The target is 4-oxalocrotonate tautomerase from Burkholderiales.

Target sequence: MPVIHILHRHTGDGVSSLLQQVCEAVCAVSDIPRDKVWAFWHPIDPALAWRADWNREPGGGPIVRIFCRRSHSAARVQGIAAAVRSTLAAALGCGFSTVFVQVIRVEDEEVFSVG

Starting binder sequence: HRTYQEIAEDLIRQARERMSEDDFNELVRILREFVARQFGVSPNISEEELIAYLAGDGADALMAALAVGATSAKKNGYDELAEILKKLILEVVQ

None of these binders was made or assayed; all structures and binding outcomes are computed predictions.

## Candidate 1

With Phe34 to Trp and Lys74 to Leu, the binder's predicted association with the target deteriorated sharply from the baseline, the starting design. Phe34, in helix 2, had rested against target Phe96, and Lys74, in helix 4, against target Ala28. The candidate had no reliable bound position, and the effect of the larger ring could not be separated from that of the lost charge. Neither swap was kept.

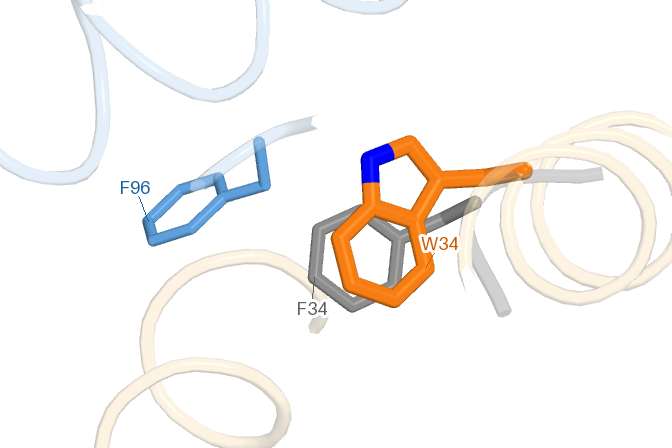
Binder Phe34 to Trp near target Phe96, with the old side chain in gray, the new one in orange and the target in blue. The close-ups each come from a single predicted structure, whose polar contacts are dashed; the text counts only contacts that most of the models share.

## Candidate 2

After Ala64 to Val, the binder was predicted to hold the target far more loosely than the baseline did. Ala64, in helix 4, had touched target Phe96, and with valine no dependable complex emerged. A side chain that branches next to the backbone may have fitted poorly here. Alanine stayed.

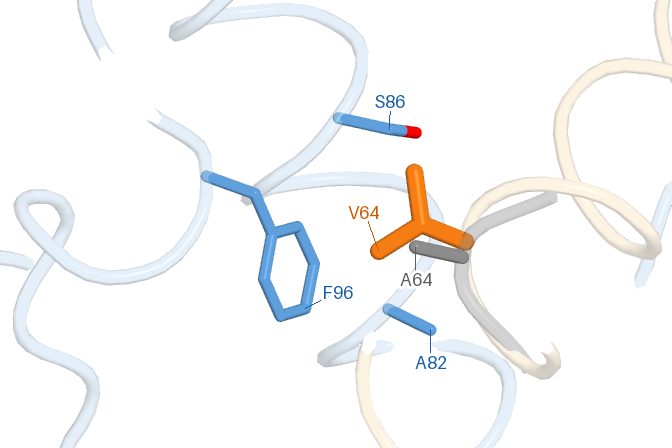
Binder Ala64 to Val, laid onto the baseline's pose, with target Ala82, Ser86 and Phe96.

## Candidate 3

With Gln38 to Glu, the binder was modelled to grip the target better. Glutamate preserved this helix 2 position's hydrogen bonds to the backbone of target Phe96 and Ser97 and to the Ser97 side chain. Its packing extended from Phe96 to Ser97, and binder Ala61 now reached target Phe96. A carboxylate is a strong acceptor for backbone amides and hydroxyls, which may explain the gain. This became the baseline.

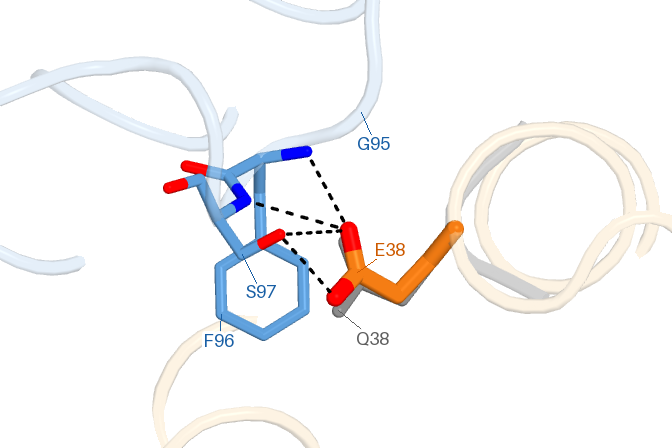
Binder Gln38 to Glu with target Gly95, Phe96 and Ser97.

## Candidate 4

With Ala64 to Thr, the binder's computed association with the target became much weaker. Alanine's contact with target Phe96 gave way to an uncertain placement of the whole binder. Threonine branches as valine does, so shape was a plausible shared problem that a hydroxyl did not relieve. The swap was dropped.

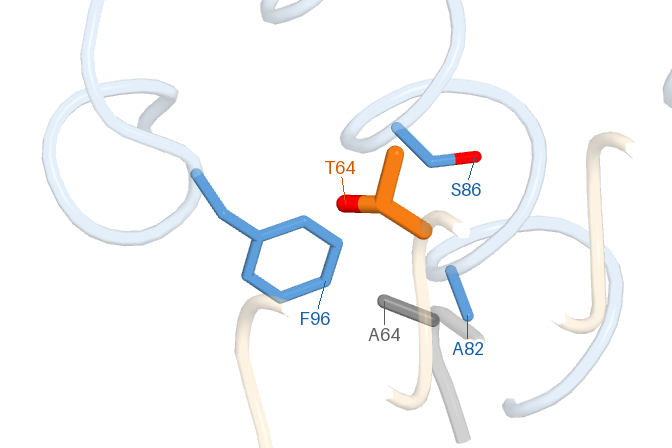
Binder Ala64 to Thr beside target Ala82, Ser86 and Phe96.

## Candidate 5

After Ala64 to Phe, the binder's predicted hold was far looser than the baseline's. Aromatic rings can pack well together, but putting one where alanine had met target Phe96 yielded no trustworthy complex. The ring was probably too bulky for the space, and the baseline stood.

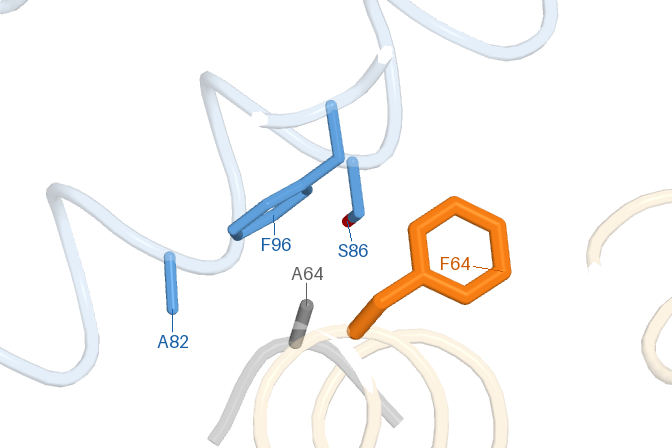
Binder Ala64 to Phe beside target Ala82, Ser86 and Phe96.

## Candidate 6

With Lys86 to Met, the binder was expected to grip the target far worse. Lys86, in helix 5, had lain against target Val29 and formed a salt bridge with target Asp31. Methionine offers a similarly long, flexible chain without the charge, and the candidate found no convincing bound arrangement. This suggested that the salt bridge mattered. Lysine was retained.

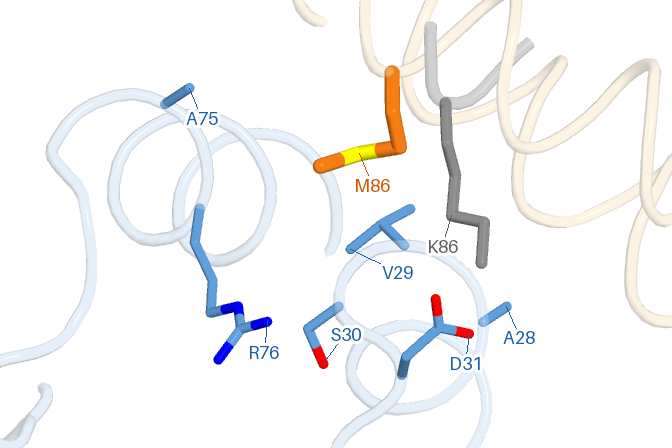
Binder Lys86 to Met with target Ala28, Val29, Ser30, Asp31, Ala75 and Arg76.

## Candidate 7

With Lys86 to Arg, the binder's modelled association with the target deteriorated. Arginine still touched target Val29, but it hydrogen-bonded to the backbone of target Ala28 and made no salt bridge to Asp31. Positive charge alone was apparently insufficient; lysine's reach and compact tip may have placed that charge better. The swap was set aside.

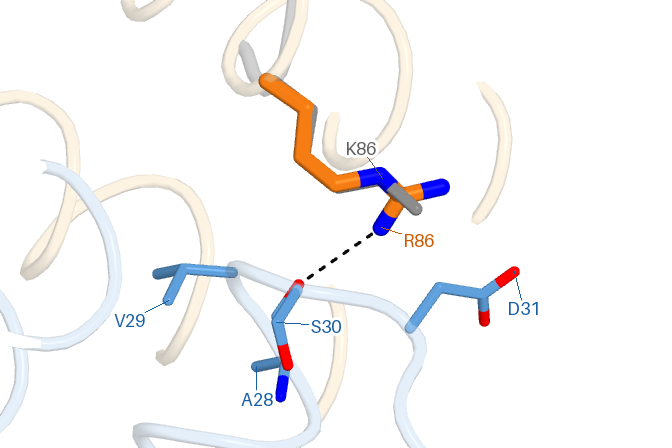
Binder Lys86 to Arg with target Ala28, Val29, Ser30 and Asp31.

## Candidate 8

After Glu83 to His, the binder was computed to hold on much more loosely than the baseline. Glu83, in helix 5, had sat near the like charge of target Asp31, whereas histidine made no lasting target contact. Binder Leu90 gained contact with target Ala75, and binder Ala61 lost target Phe96. Removing a repulsion would ordinarily help, so the contacts did not explain so large a drop. Glu83 stayed.

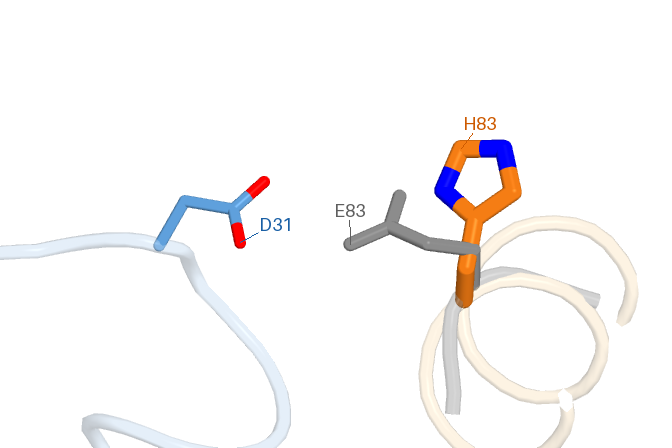
Binder Glu83 to His near target Asp31.

## Candidate 9

With Ala59 to Gly, the binder's predicted grip on the target improved. Neither residue at this loop position touched the target consistently, and the salt bridge from binder Asp60 to target Arg85 disappeared, so the contacts did not account for the gain. Glycine's backbone freedom may have eased the turn into helix 4. The swap joined Glu38 in the baseline.

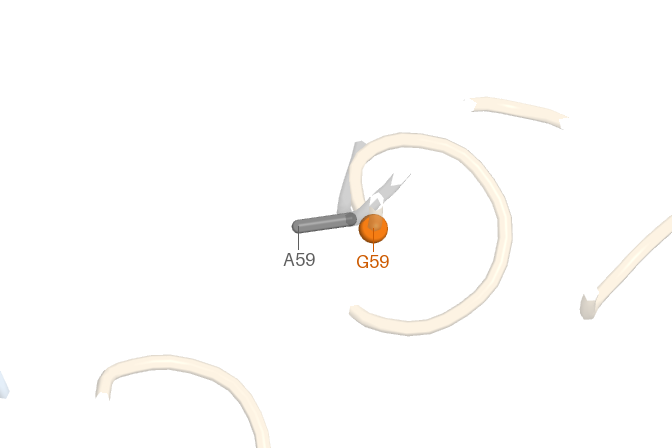
Binder Ala59 to Gly, with no target residue near enough to be drawn.

## Candidate 10

With Ala67 to Lys, the binder's predicted association with the target fell steeply. Ala67, in helix 4, had nestled against target Ala82 and Ala83, and the lysine version could not be placed with confidence. Facing alanines let helices approach closely, probably leaving little room for a long, charged chain. The baseline was unchanged.

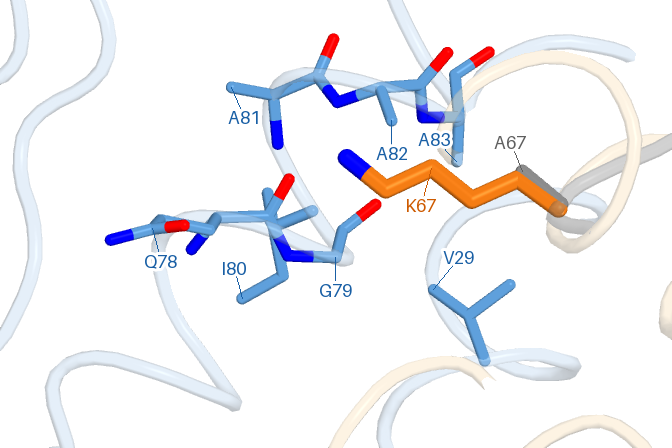
Binder Ala67 to Lys, laid onto the baseline's pose, with target Val29 and Gln78 through Ala83.

## Candidate 11

After Leu90 to Glu, the binder was predicted to hold the target far more tightly than the baseline did. Leu90, in helix 5, had only grazed target Ala75. Glutamate settled against it, and binder Val93 gained contact with target Ala74. A polar tip may have suited a partly exposed position better than leucine, though these modest changes hardly explained the size of the gain. Glu90 was carried forward.

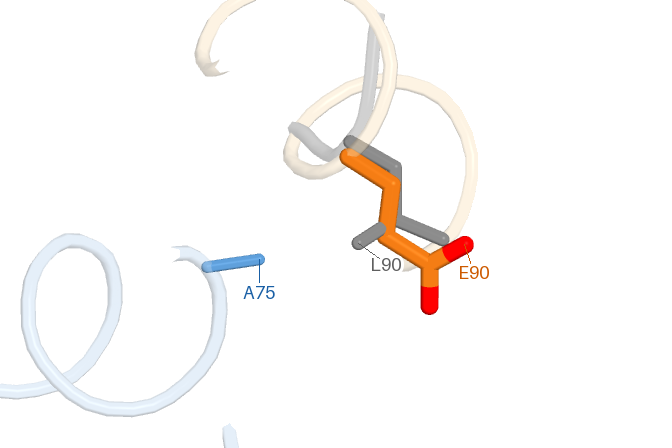
Binder Leu90 to Glu beside target Ala75.

## Candidate 12

With Ala70 to Tyr and Lys75 to Tyr, both in helix 4, the binder's modelled grip was far worse. Tyr70 pressed on target Ala28 and Val29, which alanine had only brushed, and Tyr75 reached target Ala90, whereas lysine had had no regular partner.

The binder also shifted. Its Ile30, Asp60 and Met63 picked up target Phe96, Gln78 and Ala75, respectively, but its Arg37 left target Gly93 and Cys94, and its Glu38 lost the hydrogen bond to the Phe96 backbone. One or both rings may have levered it away from that target loop. Both swaps were discarded.

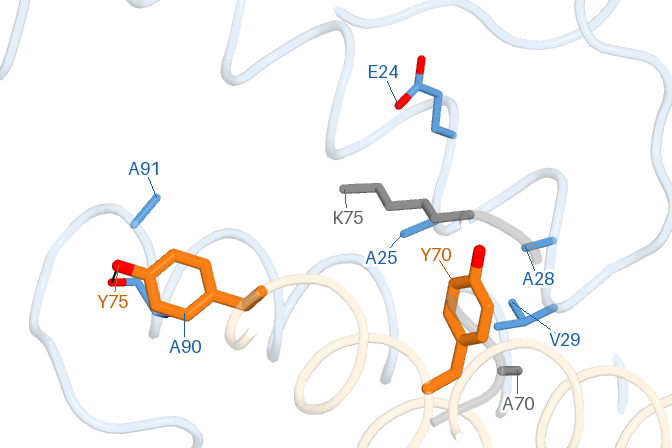
Binder Ala70 to Tyr and Lys75 to Tyr with target Glu24, Ala25, Ala28, Val29, Ala90 and Ala91.

## Candidate 13

With Val93 to Ala, the binder's computed association with the target seemed to hold. Val93, in helix 5, had touched target Ala74, Ala75 and Gln78, while alanine reached only Ala75. The extra packing near the binder's end apparently contributed little. With nothing gained, the baseline kept valine.

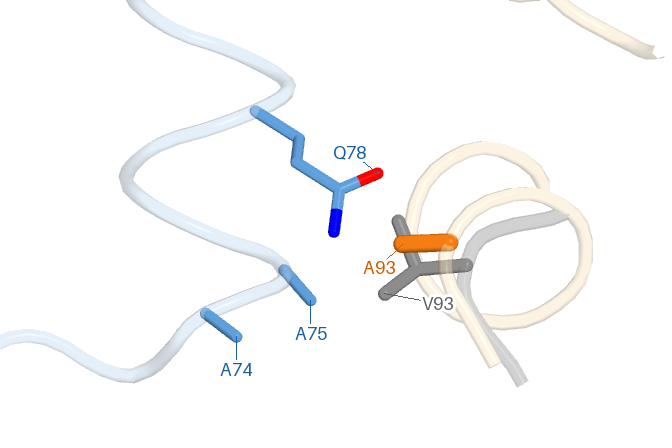
Binder Val93 to Ala with target Ala74, Ala75 and Gln78.

## Candidate 14

After Ala64 to Asn and Ala70 to Val, the binder was expected to hold on more tightly than the baseline. Ala64 had only skimmed target Ala82 and Ser86; asparagine packed against both and against Phe96, and hydrogen-bonded to the Ser86 backbone. Val70 firmed up alanine's marginal contact with target Ala28 and Val29. Elsewhere, binder Glu38 reached target Gly95 and binder Lys74 formed a salt bridge with target Asp31. Binder Ile89 lost target Val29, and binder Lys86 stopped packing against Asp31 but kept its salt bridge.

Unlike valine, threonine and phenylalanine, asparagine is neither branched next to the backbone nor very bulky, which may have let it fit at position 64. Neither swap was tried alone, so the credit belonged to the pair, and both entered the baseline.

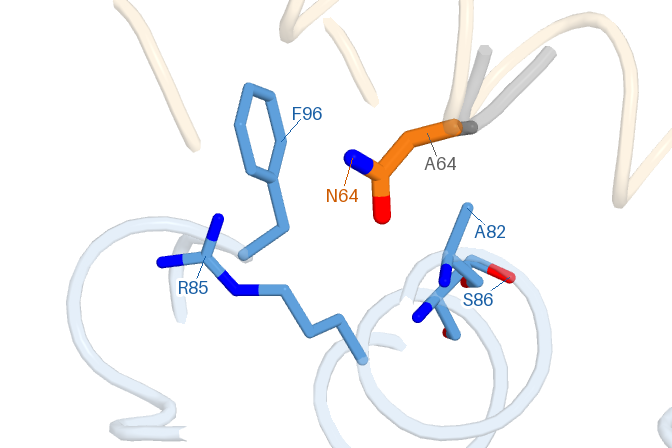
Binder Ala64 to Asn with target Ala82, Arg85, Ser86 and Phe96.

## Candidate 15

With Ala67 to Ser, the binder was predicted to grip the target worse. Serine maintained the packing against target Ala82 and Ala83 and added a hydrogen bond to the Ala83 backbone. That bond may not have repaid the cost of taking a hydroxyl out of water into a nonpolar contact. Alanine remained.

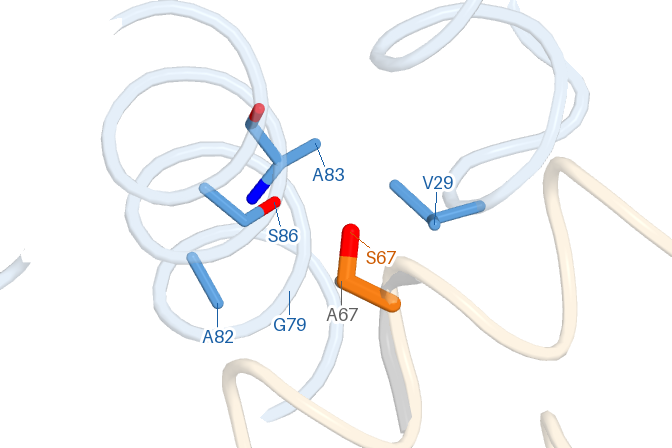
Binder Ala67 to Ser with target Val29, Gly79, Ala82, Ala83 and Ser86.

## Candidate 16

With Glu83 to Gln, the binder's modelled association with the target stayed about level. Glutamine removed the like charge near target Asp31 and made no persistent contact of its own. Since histidine had not helped either, that repulsion was probably a minor burden. The swap was not adopted.

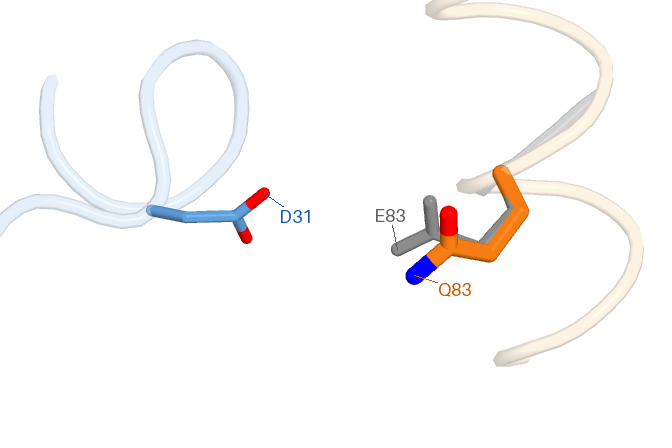
Binder Glu83 to Gln near target Asp31.

## Candidate 17

After Lys86 to Gln and Val93 to Ala, the binder's computed hold was looser than the baseline's. Gln86 traded lysine's packing and salt bridge for hydrogen bonds to target Asp31 and the backbone of Ala28 and Val29. Ala93 kept target Ala75 but lost Ala74 and Gln78. Binder Met63 gained target Ala82, binder Lys74 bonded to the target Ala28 backbone, and binder Glu83 no longer sat near Asp31.

Val93 to Ala had been neutral on an earlier baseline, making the lost salt bridge the likelier cause. Neither swap was kept.

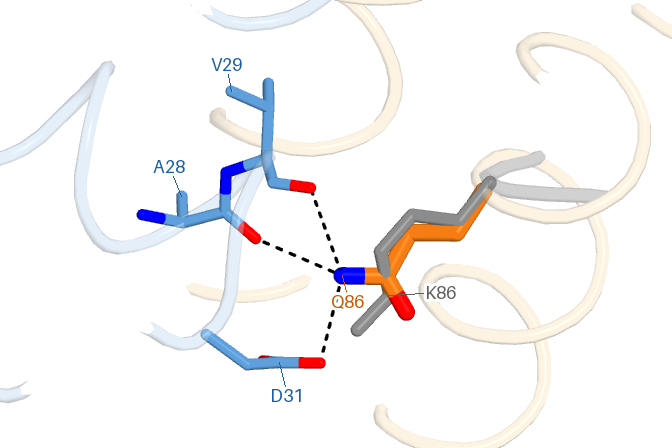
Binder Lys86 to Gln with target Ala28, Val29 and Asp31.

## Candidate 18

With Arg37 to Leu and Lys86 to His, the binder's predicted grip worsened. Leu37, in helix 2, met target Gly93 and Cys94 as arginine had. His86 stayed against target Val29 and bonded to its backbone, but lacked the salt bridge to Asp31. Binder Val70 lost target Ala28, and binder Glu83 was no longer close to Asp31. The result matched the other Lys86 replacements, although Leu37 may have contributed. The baseline stood.

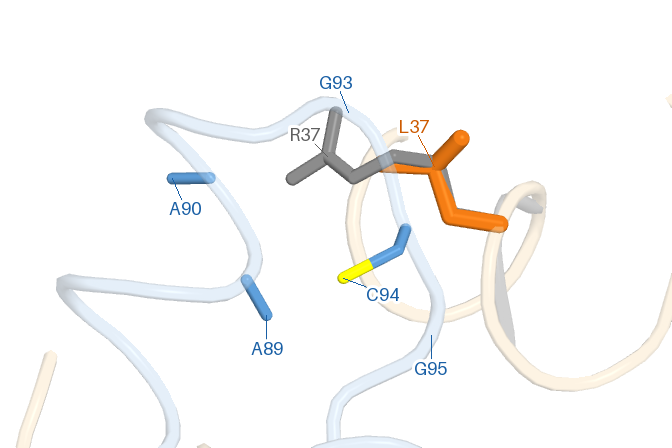
Binder Arg37 to Leu with target Ala89, Ala90, Gly93, Cys94 and Gly95.

## The resulting design

Candidate 14 was the best overall and was predicted to bind far better than the start. It carried Gln38 to Glu, Ala59 to Gly, Ala64 to Asn, Ala70 to Val and Leu90 to Glu.

Final binder sequence: HRTYQEIAEDLIRQARERMSEDDFNELVRILREFVAREFGVSPNISEEELIAYLAGDGGDALMNALAVGVTSAKKNGYDELAEILKKLIEEVVQ

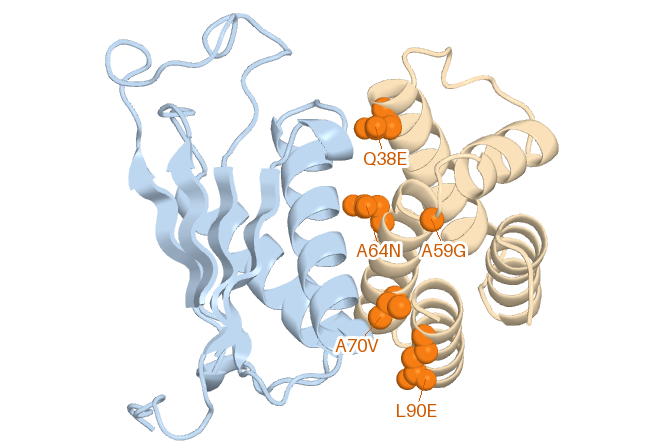
The whole final complex, with the target in pale blue, the binder in pale orange and the side chains that differ from the start as orange spheres.

## What this target wants

The predictions favored a binder that surrounded target Phe96 with Phe34, Glu38, Asp60, Ala61 and Asn64, with Arg37 against nearby target Gly93 and Cys94. Glutamate was preferred to glutamine at binder position 38, where it hydrogen-bonded to that loop. Along the binder's helix 4, they favored a small, nonpolar Ala67 against target Ala82 and Ala83, and the moderately sized pair of polar Asn64 and nonpolar Val70. At target Asp31, they favored a salt bridge from binder Lys86, joined in the final design by one from Lys74.

Binder Gly59 and especially Glu90 also improved predicted binding, though neither was among the final design's steady contacts. Binder position 93 tolerated alanine, and position 83 tolerated glutamine but not histidine.

On the binder, the predictions argued against valine, threonine or phenylalanine at 64, lysine or serine at 67, paired tyrosines at 70 and 75, and every tested replacement of Lys86. Extra contacts did not appear to pay when they displaced the binder, put a polar group in a snug nonpolar site or came at the cost of the Lys86 salt bridge.